The binder covered a surface on a cyanobacterial putative restriction endonuclease domain-containing protein where helices meet strands. Aromatic and aliphatic side chains formed the middle of this patch, with an acidic helix on one side and serines and an arginine on another. All structures and binding effects described here are computed, not measured, and may be mistaken.

Target sequence: MITTPLTSQLTFEKFLSQLPDEEGYYELVNGEIIRKLPTRRHEDLADFILRQFDKEVERLQLNYRVSGRIVIKTETAQGQEQGRHPDITVVDKTLWEAQPTAYSALLEPPQLVVEIVSTNWEDDYLDKLEEYQRLGIPEYWIVDYLAVASRSYLGNPKLLTVFVCVLDENKTYQMNRYQGSDTPDGTLRERIISPTFPEFALTVEELLTH

Starting minibinder, 70 residues: LSKEMQEFIDFVEEQKELFRSQGADPGSIDKLNRHFKFFFSLYGITPSPEMQKLAEGLREVVAELIKENQ

Co-folded model of the target and the binder:
Amino acid sequence: MITTPLTSQLTFEKFLSQLPDEEGYYELVNGEIIRKLPTRRHEDLADFILRQFDKEVERLQLNYRVSGRIVIKTETAQGQEQGRHPDITVVDKTLWEAQPTAYSALLEPPQLVVEIVSTNWEDDYLDKLEEYQRLGIPEYWIVDYLAVASRSYLGNPKLLTVFVCVLDENKTYQMNRYQGSDTPDGTLRERIISPTFPEFALTVEELLTH
Amino acid sequence: LSKEMQEFIDFVEEQKELFRSQGADPGSIDKLNRHFKFFFSLYGITPSPEMQKLAEGLREVVAELIKENQ
């Protein structure tokens, strides 16, 4: 007896066409539509980071659009299509505006994406990192504002942390770790360095405790 | 004992404790291997033969835990 074919898992194209009418953030994960429900603090941080990037785009007259409403087609190592919805996406403005009637979705790598870590932190550190690297996104931020990842990654005791992952010439992420200090004097605070925004000046503490 | 080796030993012990307390499933080995890649990349480490031996030992522990859950 031939087994029943696997239930049709959604492709990225079908995912876009079948998005629920209900407002929300949706991802395609392993063939299924998943709705993201961020907390208010998560949204406040996302809005703040977006505004800081927008200020740099305007100040330096960069040709980027900054948005929290873009879905990106990625693939697993096995070639299964994913639809990721980063908290912030920075995309080439010319590329974006070339198809104004298309869905708010990308098949090509944006310049920079930010994931703000929630309870399922391994997704951002492992799965999405691999997918974004494979797609060729030049810069990827992991913002661990809850310090929930492994102490081997965040320190012992754990610190609030931003990782800036930058693609090298071999299309492999080189990771830069920036951490905040709880000390009031600020003498050990690291300034976050972004190749996309070379004059970005905030420390982890300033970013995460505003 | 080098600083990098001690940090890796601590990492291996942390992962071992987590798997023993929470159990393991068939996907756990792949996830563990991706954690190793992240660790080595974060610290700019090319794993030594000794580190590879520790990693293999932890994979064996996880494999035994997978069998116990079947």
């Amino acid at each position: 007896m031939i087994t029943t074919p696997l239930t049709s898992q959604l492709t990225f194209e079908k995912f876009l066409s079948q998005l629920p009418d209900e407002e929300g953030y949706y991802e395609l994960v392993n063939g299924e539509i998943i709705r993201k429900l961020p907390t208010r603090r998560h949204e406040d941080l996302a809005d703040f980071i977006l505004r800081q990037f927008d200020k740099e785009v305007e100040r330096l007259q960069l040709n980027y659009r900054v948005s929290g409403r873009i879905v990106i087609k990625t693939e697993t190592a096995q070639g299964q299509e994913q639809g990721r919805h980063p908290d912030i996406t920075v995309v080439d403005k010319t590329l974006w505006e070339a198809q104004p009637t298309a869905y708010s979705a990308l098949l090509e790598p944006p310049q920079l994406v930010v994931e703000i870590v929630s309870t399922n932190w391994e997704d951002d550190y492992l799965d999405k990192l691999e997918e974004y690297q494979r797609l060729g996104i030049p810069e990827y931020w992991i913002v661990d504002y809850l310090a929930v990842a492994s102490r081997s990654y965040l320190g012992n005791p754990k610190l609030l942390t931003v990782f800036v992952c930058v693609l090298d010439e071999n299309k492999t992420y080189q990771m830069n770790r920036y951490q905040g200090s709880d000390t009031p004097d600020g003498t050990l605070r690291e300034r976050i360095i972004s190749p996309t925004f070379p004059e970005f000046a905030l420390t982890v503490e300033e970013l995460l405790t505003h | 004992l080098s600083k990098e080796m001690q940090e890796f030993i601590d990492f291996v012990e942390e992962q071992k404790e987590l798997f023993r307390s929470q159990g393991a499933d068939p996907g756990s080995i792949d996830k563990l291997n991706r954690h190793f890649k992240f660790f080595f990349s974060l610290y700019g480490i090319t794993p030594s033969p000794e580190m590879q031996k520790l990693a293999e030992g932890l994979r064996e522990v996880v494999a035994e835990l997978i069998k116990e859950n079947q």

The binder's second helix laid F38, F39 and L42 around target Y153, placed H35 between target E122 and Y153, and turned K31 and R34 toward the acidic helix. Its first helix brought F11 and E14 to the target's S150 to Y153 segment. Each round was compared with the baseline, the best design up to that point.

Round 1 changed E to D at positions 14 and 17, and predicted affinity decreased sharply. Binder E14 had hydrogen-bonded to target S150, S152 and the R151 backbone, whereas D14 kept only the salt bridge to R151. Position 17 lost its marginal contact with R151. Aspartate was probably too short to sustain the network, although neither change was tested alone.

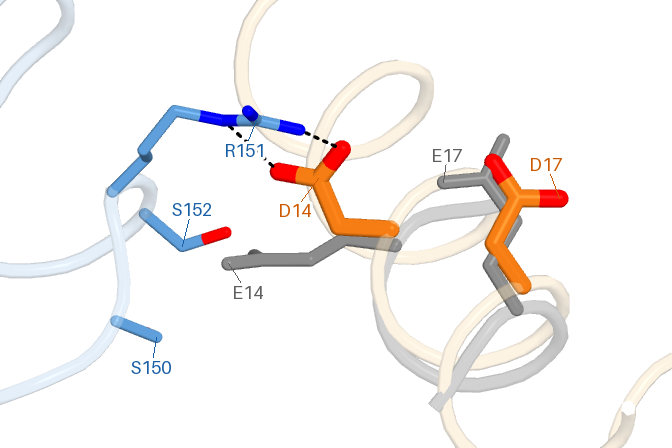
E to D at positions 14 and 17 beside target S150, R151 and S152, with old side chains in gray, new ones in orange and target residues in blue. The close-ups each come from a single predicted structure, whose polar contacts are dashed; the description keeps to bonds found in a majority of the models.

In round 2, Y to W at position 43 gave a poorer predicted binder. Both rings on this second-helix site hydrogen-bonded to the backbone of target S152, but only tyrosine also bonded to target R177. A hydroxyl can both donate and accept hydrogen bonds while the indole NH only donates, which may explain the difference.

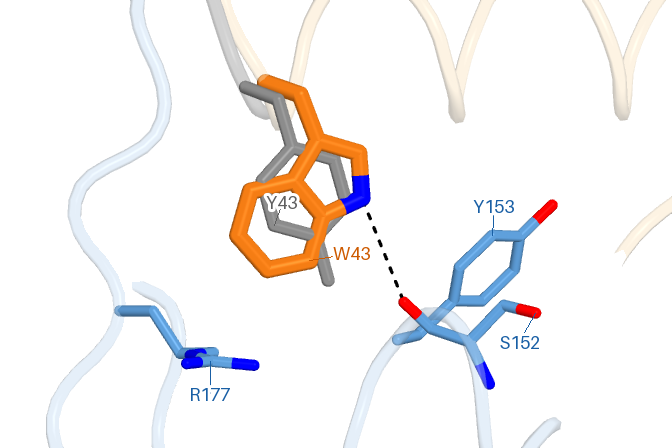
Y to W at position 43, with target S152, Y153 and R177.

Round 3, F to I at position 38, was computed to be unfavorable. The phenylalanine had nestled among target Y125, L129, Y153, F163 and M175. Isoleucine reached only Y153 and M175, suggesting that a smaller, branched side chain underfilled this hydrophobic pocket.

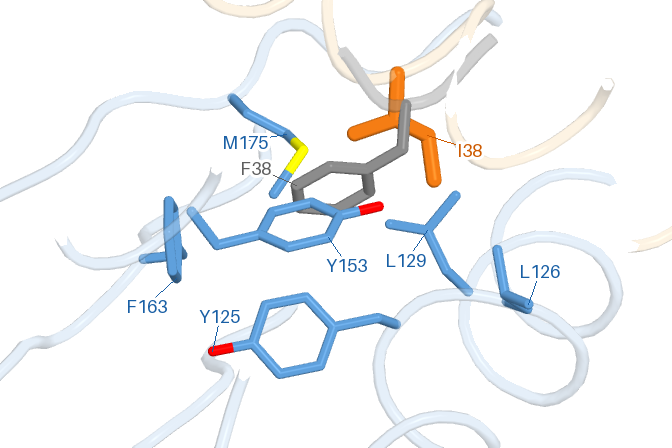
F to I at position 38, among target Y125, L129, Y153, F163 and M175.

With R to I at position 34 in round 4, the modelled interaction got much weaker. The arginine had rested against target L126 and formed salt bridges with D127 and E130. The variant could not be placed reliably on the target, plausibly because isoleucine offered those carboxylates no positive charge.

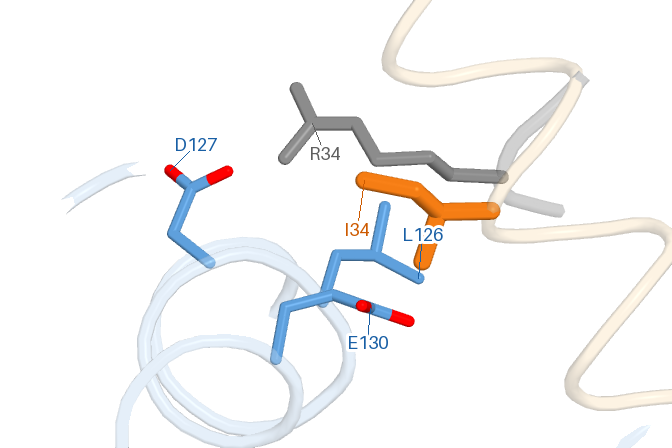
R to I at position 34, with target L126, D127 and E130.

Round 5 combined F to Y at position 11 with E to D at position 14 and was predicted to destabilize the complex. Binder Y11 stayed against target S152 but lost the phenylalanine's contact with Y153, and D14 again retained only its salt bridge to target R151. The recurrence pointed to the shortened acid as a likely cause, without excluding an effect of the tyrosine.

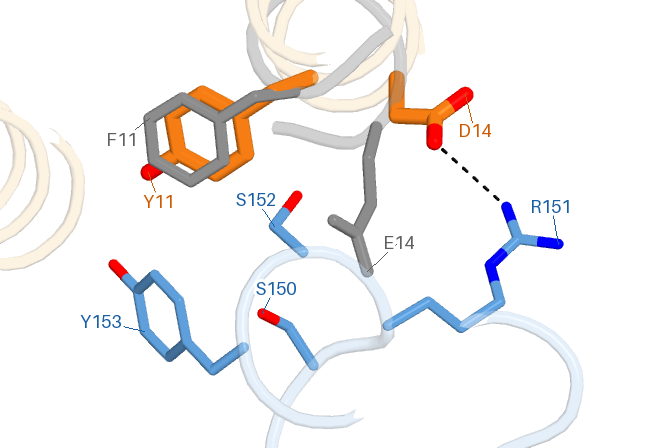
F to Y at position 11 and E to D at position 14, along target S150 to Y153.

Round 6 introduced S to A at position 21 and R to K at position 34, and predicted affinity increased. Lysine preserved the arginine's contacts with target L126, D127 and E130, while position 21 had no persistent target contact before or after. The contacts therefore did not explain the gain. Alanine may have steadied the first helix, but the two effects were not separated. Both changes entered the baseline.

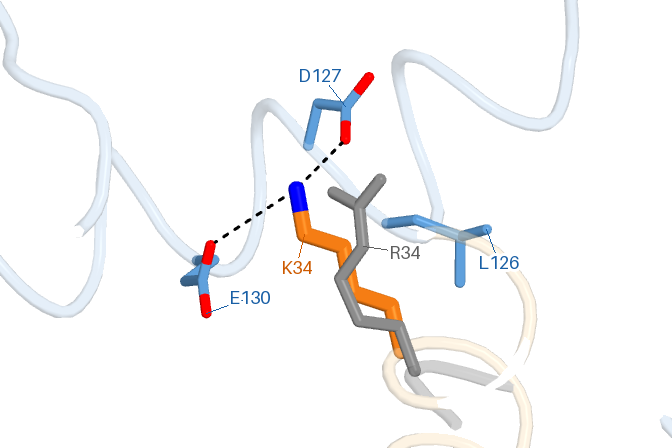
R to K at position 34, with target L126, D127 and E130.

In round 7, H to Y at position 35 was computed to be highly unfavorable. The histidine had fitted among target W121, E122, L126 and Y153, hydrogen-bonding to E122 and Y153. No dependable binding arrangement emerged with tyrosine, whose larger ring probably could not meet the same polar partners in that space.

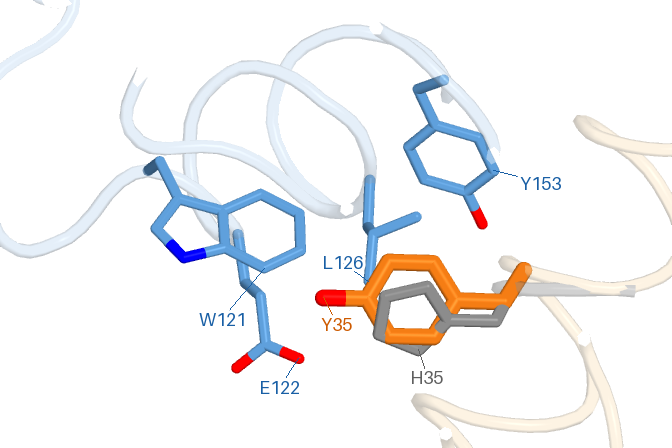
H to Y at position 35, overlaid on the baseline pose with target W121, E122, L126 and Y153.

Round 8 paired F to Y at position 38 with L to W at position 42, yielding a far poorer predicted binder. Binder L42 had lain one turn from F38, against target Y153, F163 and R177. The variant's placement was uncertain, so crowding of the shared hydrophobic surface by two enlarged side chains remained only an inference.

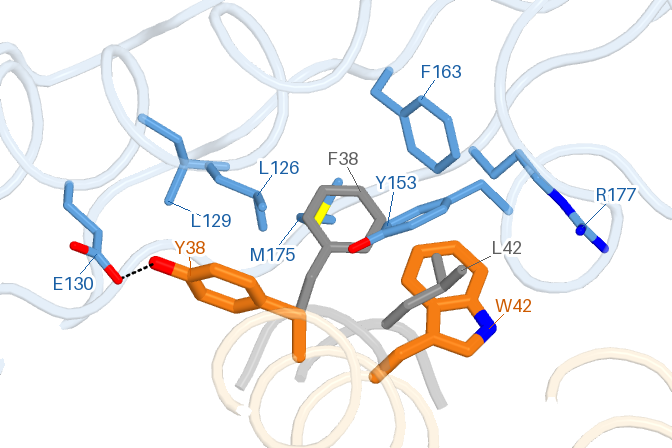
F to Y at position 38 and L to W at position 42, with target L129, Y153, F163, M175 and R177.

Round 9, S to T at position 41, left predicted affinity essentially unchanged. The serine had only grazed target Y173 and M175, and threonine, with its extra methyl group, settled against M175. This peripheral contact apparently added little, and the baseline kept serine.

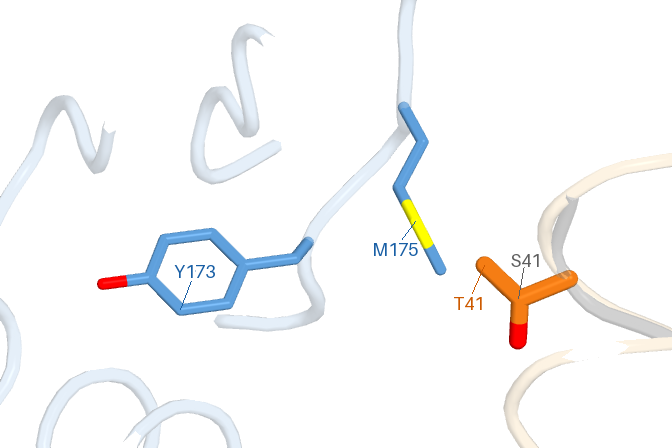
S to T at position 41, beside target Y173 and M175.

Round 10 made K to I at position 34 and F to Y at position 38, which together were predicted to destabilize the complex greatly. Binder I34 still touched target L126 but lost the salt bridges to D127 and E130. Binder Y38 hydrogen-bonded to the target's Y173 backbone while leaving Y125 and F163, and the whole binder shifted. The new bond seemingly could not offset the lost charge pairing and aromatic packing.

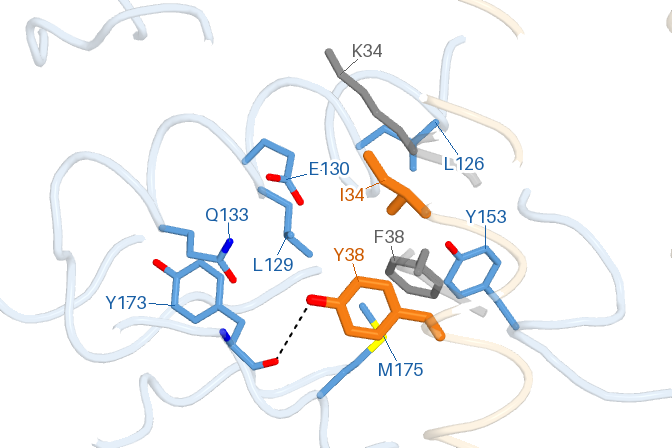
K to I at position 34 and F to Y at position 38, with target L126, L129, E130, Y153, Y173 and M175.

After F to W at position 11 and H to I at position 35 in round 11, the modelled interaction got far weaker. Binder F11 had leaned on target S152 and Y153, but the variant gave no trustworthy pose for comparison. Isoleucine cannot make the histidine's side-chain hydrogen bonds, a likely liability given round 7, though the tryptophan may also have contributed.

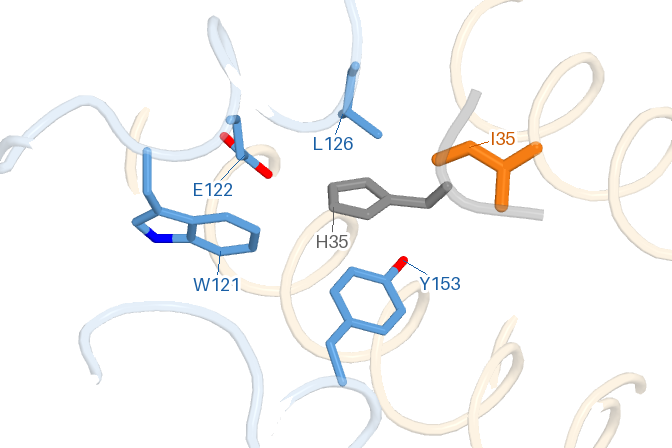
H to I at position 35, overlaid on the baseline pose with target W121, E122, L126 and Y153.

Round 12 changed F to W at position 38, and predicted affinity decreased steeply. Tryptophan retained target L129, Y153 and M175 but lost Y125 and F163, and nearby binder H35 lost its backbone hydrogen bond to target Y153. Together with round 3, this suggested that the pocket selected for the shape of a phenyl ring as well as for hydrophobicity.

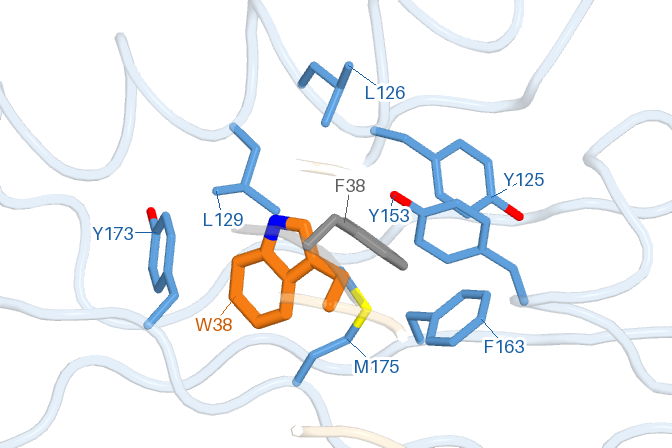
F to W at position 38, among target Y125, L129, Y153, F163 and M175.

In round 13, K to S at position 34 with F to R at position 38 was computed to be strongly unfavorable. The complex could not be modelled with confidence. Presumably serine gave up the pairing with target D127 and E130 while arginine brought a charge into the hydrophobic pocket.

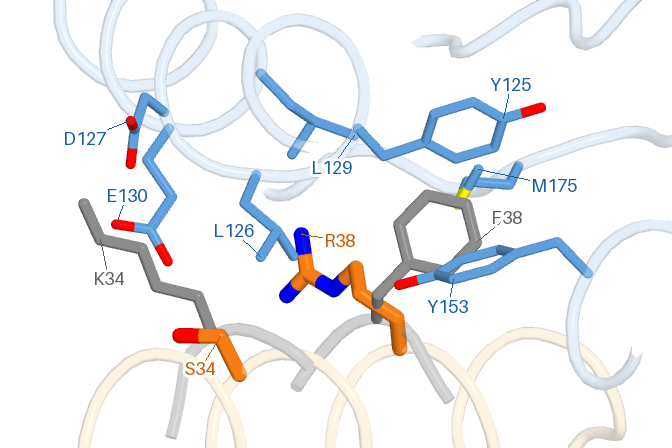
K to S at position 34 and F to R at position 38, with target Y125, D127, L129, E130 and Y153.

Round 14 combined F to N at position 11 with K to R at position 37 and was computed to be roughly neutral. Binder N11 lost the ring's contact with target Y153 but gained a hydrogen bond to S152. On the second helix, R37 formed a salt bridge to target E130 as binder K34 lost its own. Gains and losses may have cancelled, and neither change was kept.

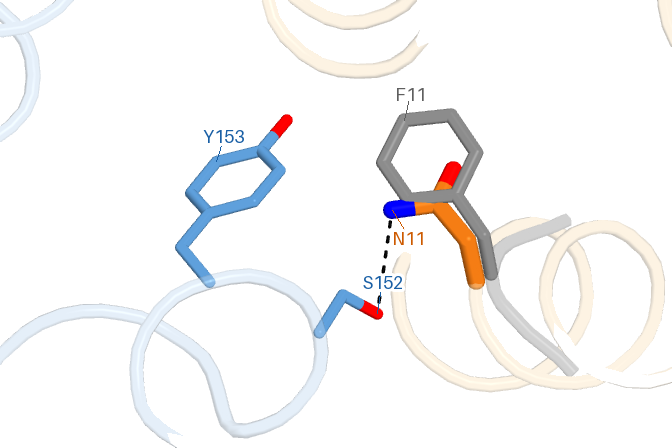
F to N at position 11, beside target S152 and Y153.

Round 15, Q to M at position 15, was predicted to stabilize the complex. The glutamine had made no lasting target contact, and methionine only brushed target S150. Farther along the first helix, however, binder L18 now packed against target W121, and binder Q22 hydrogen-bonded to target E122. Methionine may thus have acted indirectly, by adjusting how that helix sat. It was carried into the baseline.

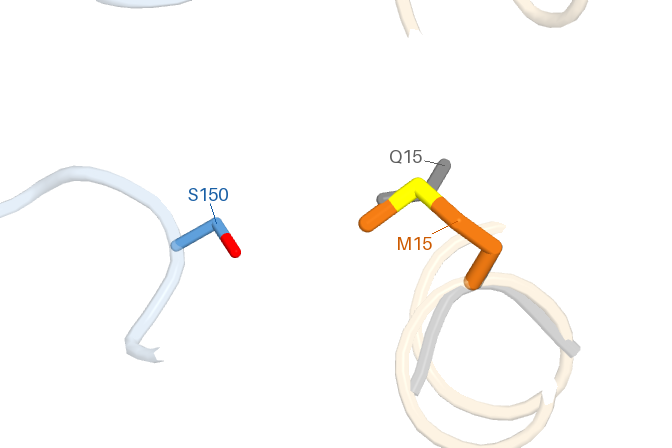
Q to M at position 15, near target S150.

With Q to E at position 22 in round 16, the modelled interaction stayed about as strong. The hydrogen bond to target E122 gave way to a close approach of two negative charges. The lack of a clear penalty suggested that this bond was not the main source of the previous gain. Glutamine was retained.

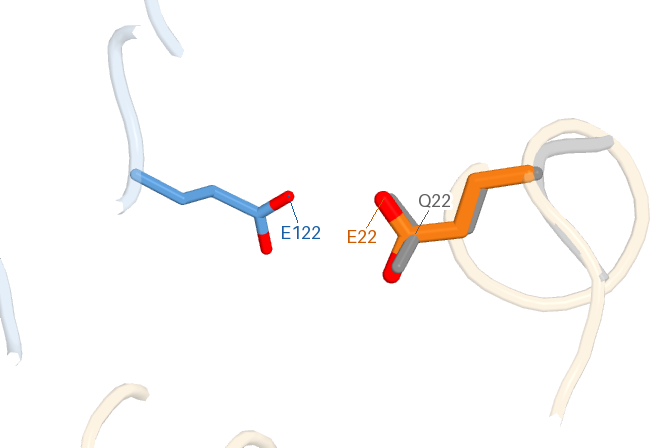
Q to E at position 22, next to target E122.

Round 17 made M to I at position 15 and H to Y at position 35, producing a much poorer predicted binder. Binder M15 had skimmed target S150, and H35 had bonded to target E122 and Y153, but the variant had no reliable docking arrangement. Tyrosine alone had done the same in round 7, so little could be inferred about the isoleucine.

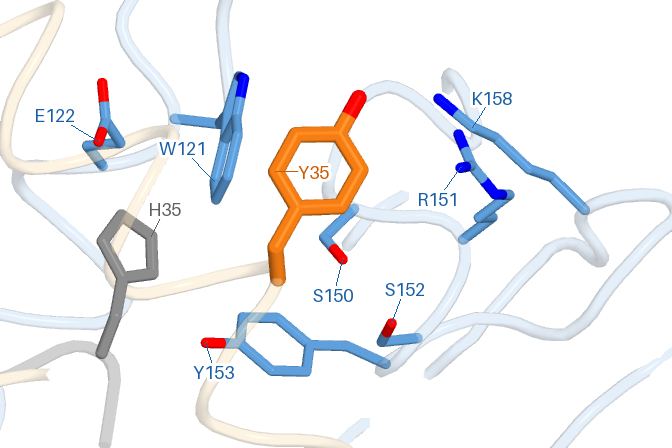
H to Y at position 35, overlaid on the baseline pose with target W121, E122 and S150 to Y153.

The best design in the series was that of round 15, a far better predicted binder than the start, with a confidently modelled interface. It carried Q to M at position 15, S to A at position 21 and R to K at position 34.

Final sequence: LSKEMQEFIDFVEEMKELFRAQGADPGSIDKLNKHFKFFFSLYGITPSPEMQKLAEGLREVVAELIKENQ

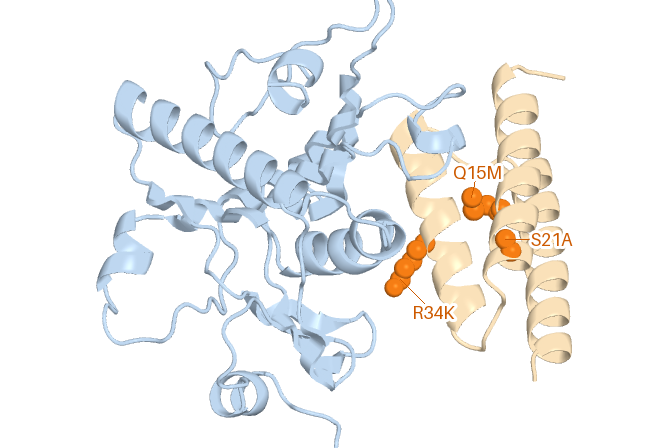
The final complex, with the target in pale blue, the binder in pale orange and side chains that differ from the start as orange spheres.

For this target, the predictions favored an interface built on the binder's second helix: phenylalanine at 38 for the hydrophobic pocket, histidine at 35 to link target E122 and Y153, and a long cationic side chain at 34 facing target D127 and E130. Leucine at 42 completed the packing, and tyrosine was preferred to tryptophan at 43. On the first helix, they favored methionine at 15 and, from paired changes only, glutamate at 14 and alanine at 21. Binder positions 11, 22, 37 and 41 tolerated some variation. The predictions argued against resizing the side chain at 38, replacing the histidine at 35 or removing the charge at 34, and less directly against adding polarity at 38 or shortening the acid at 14.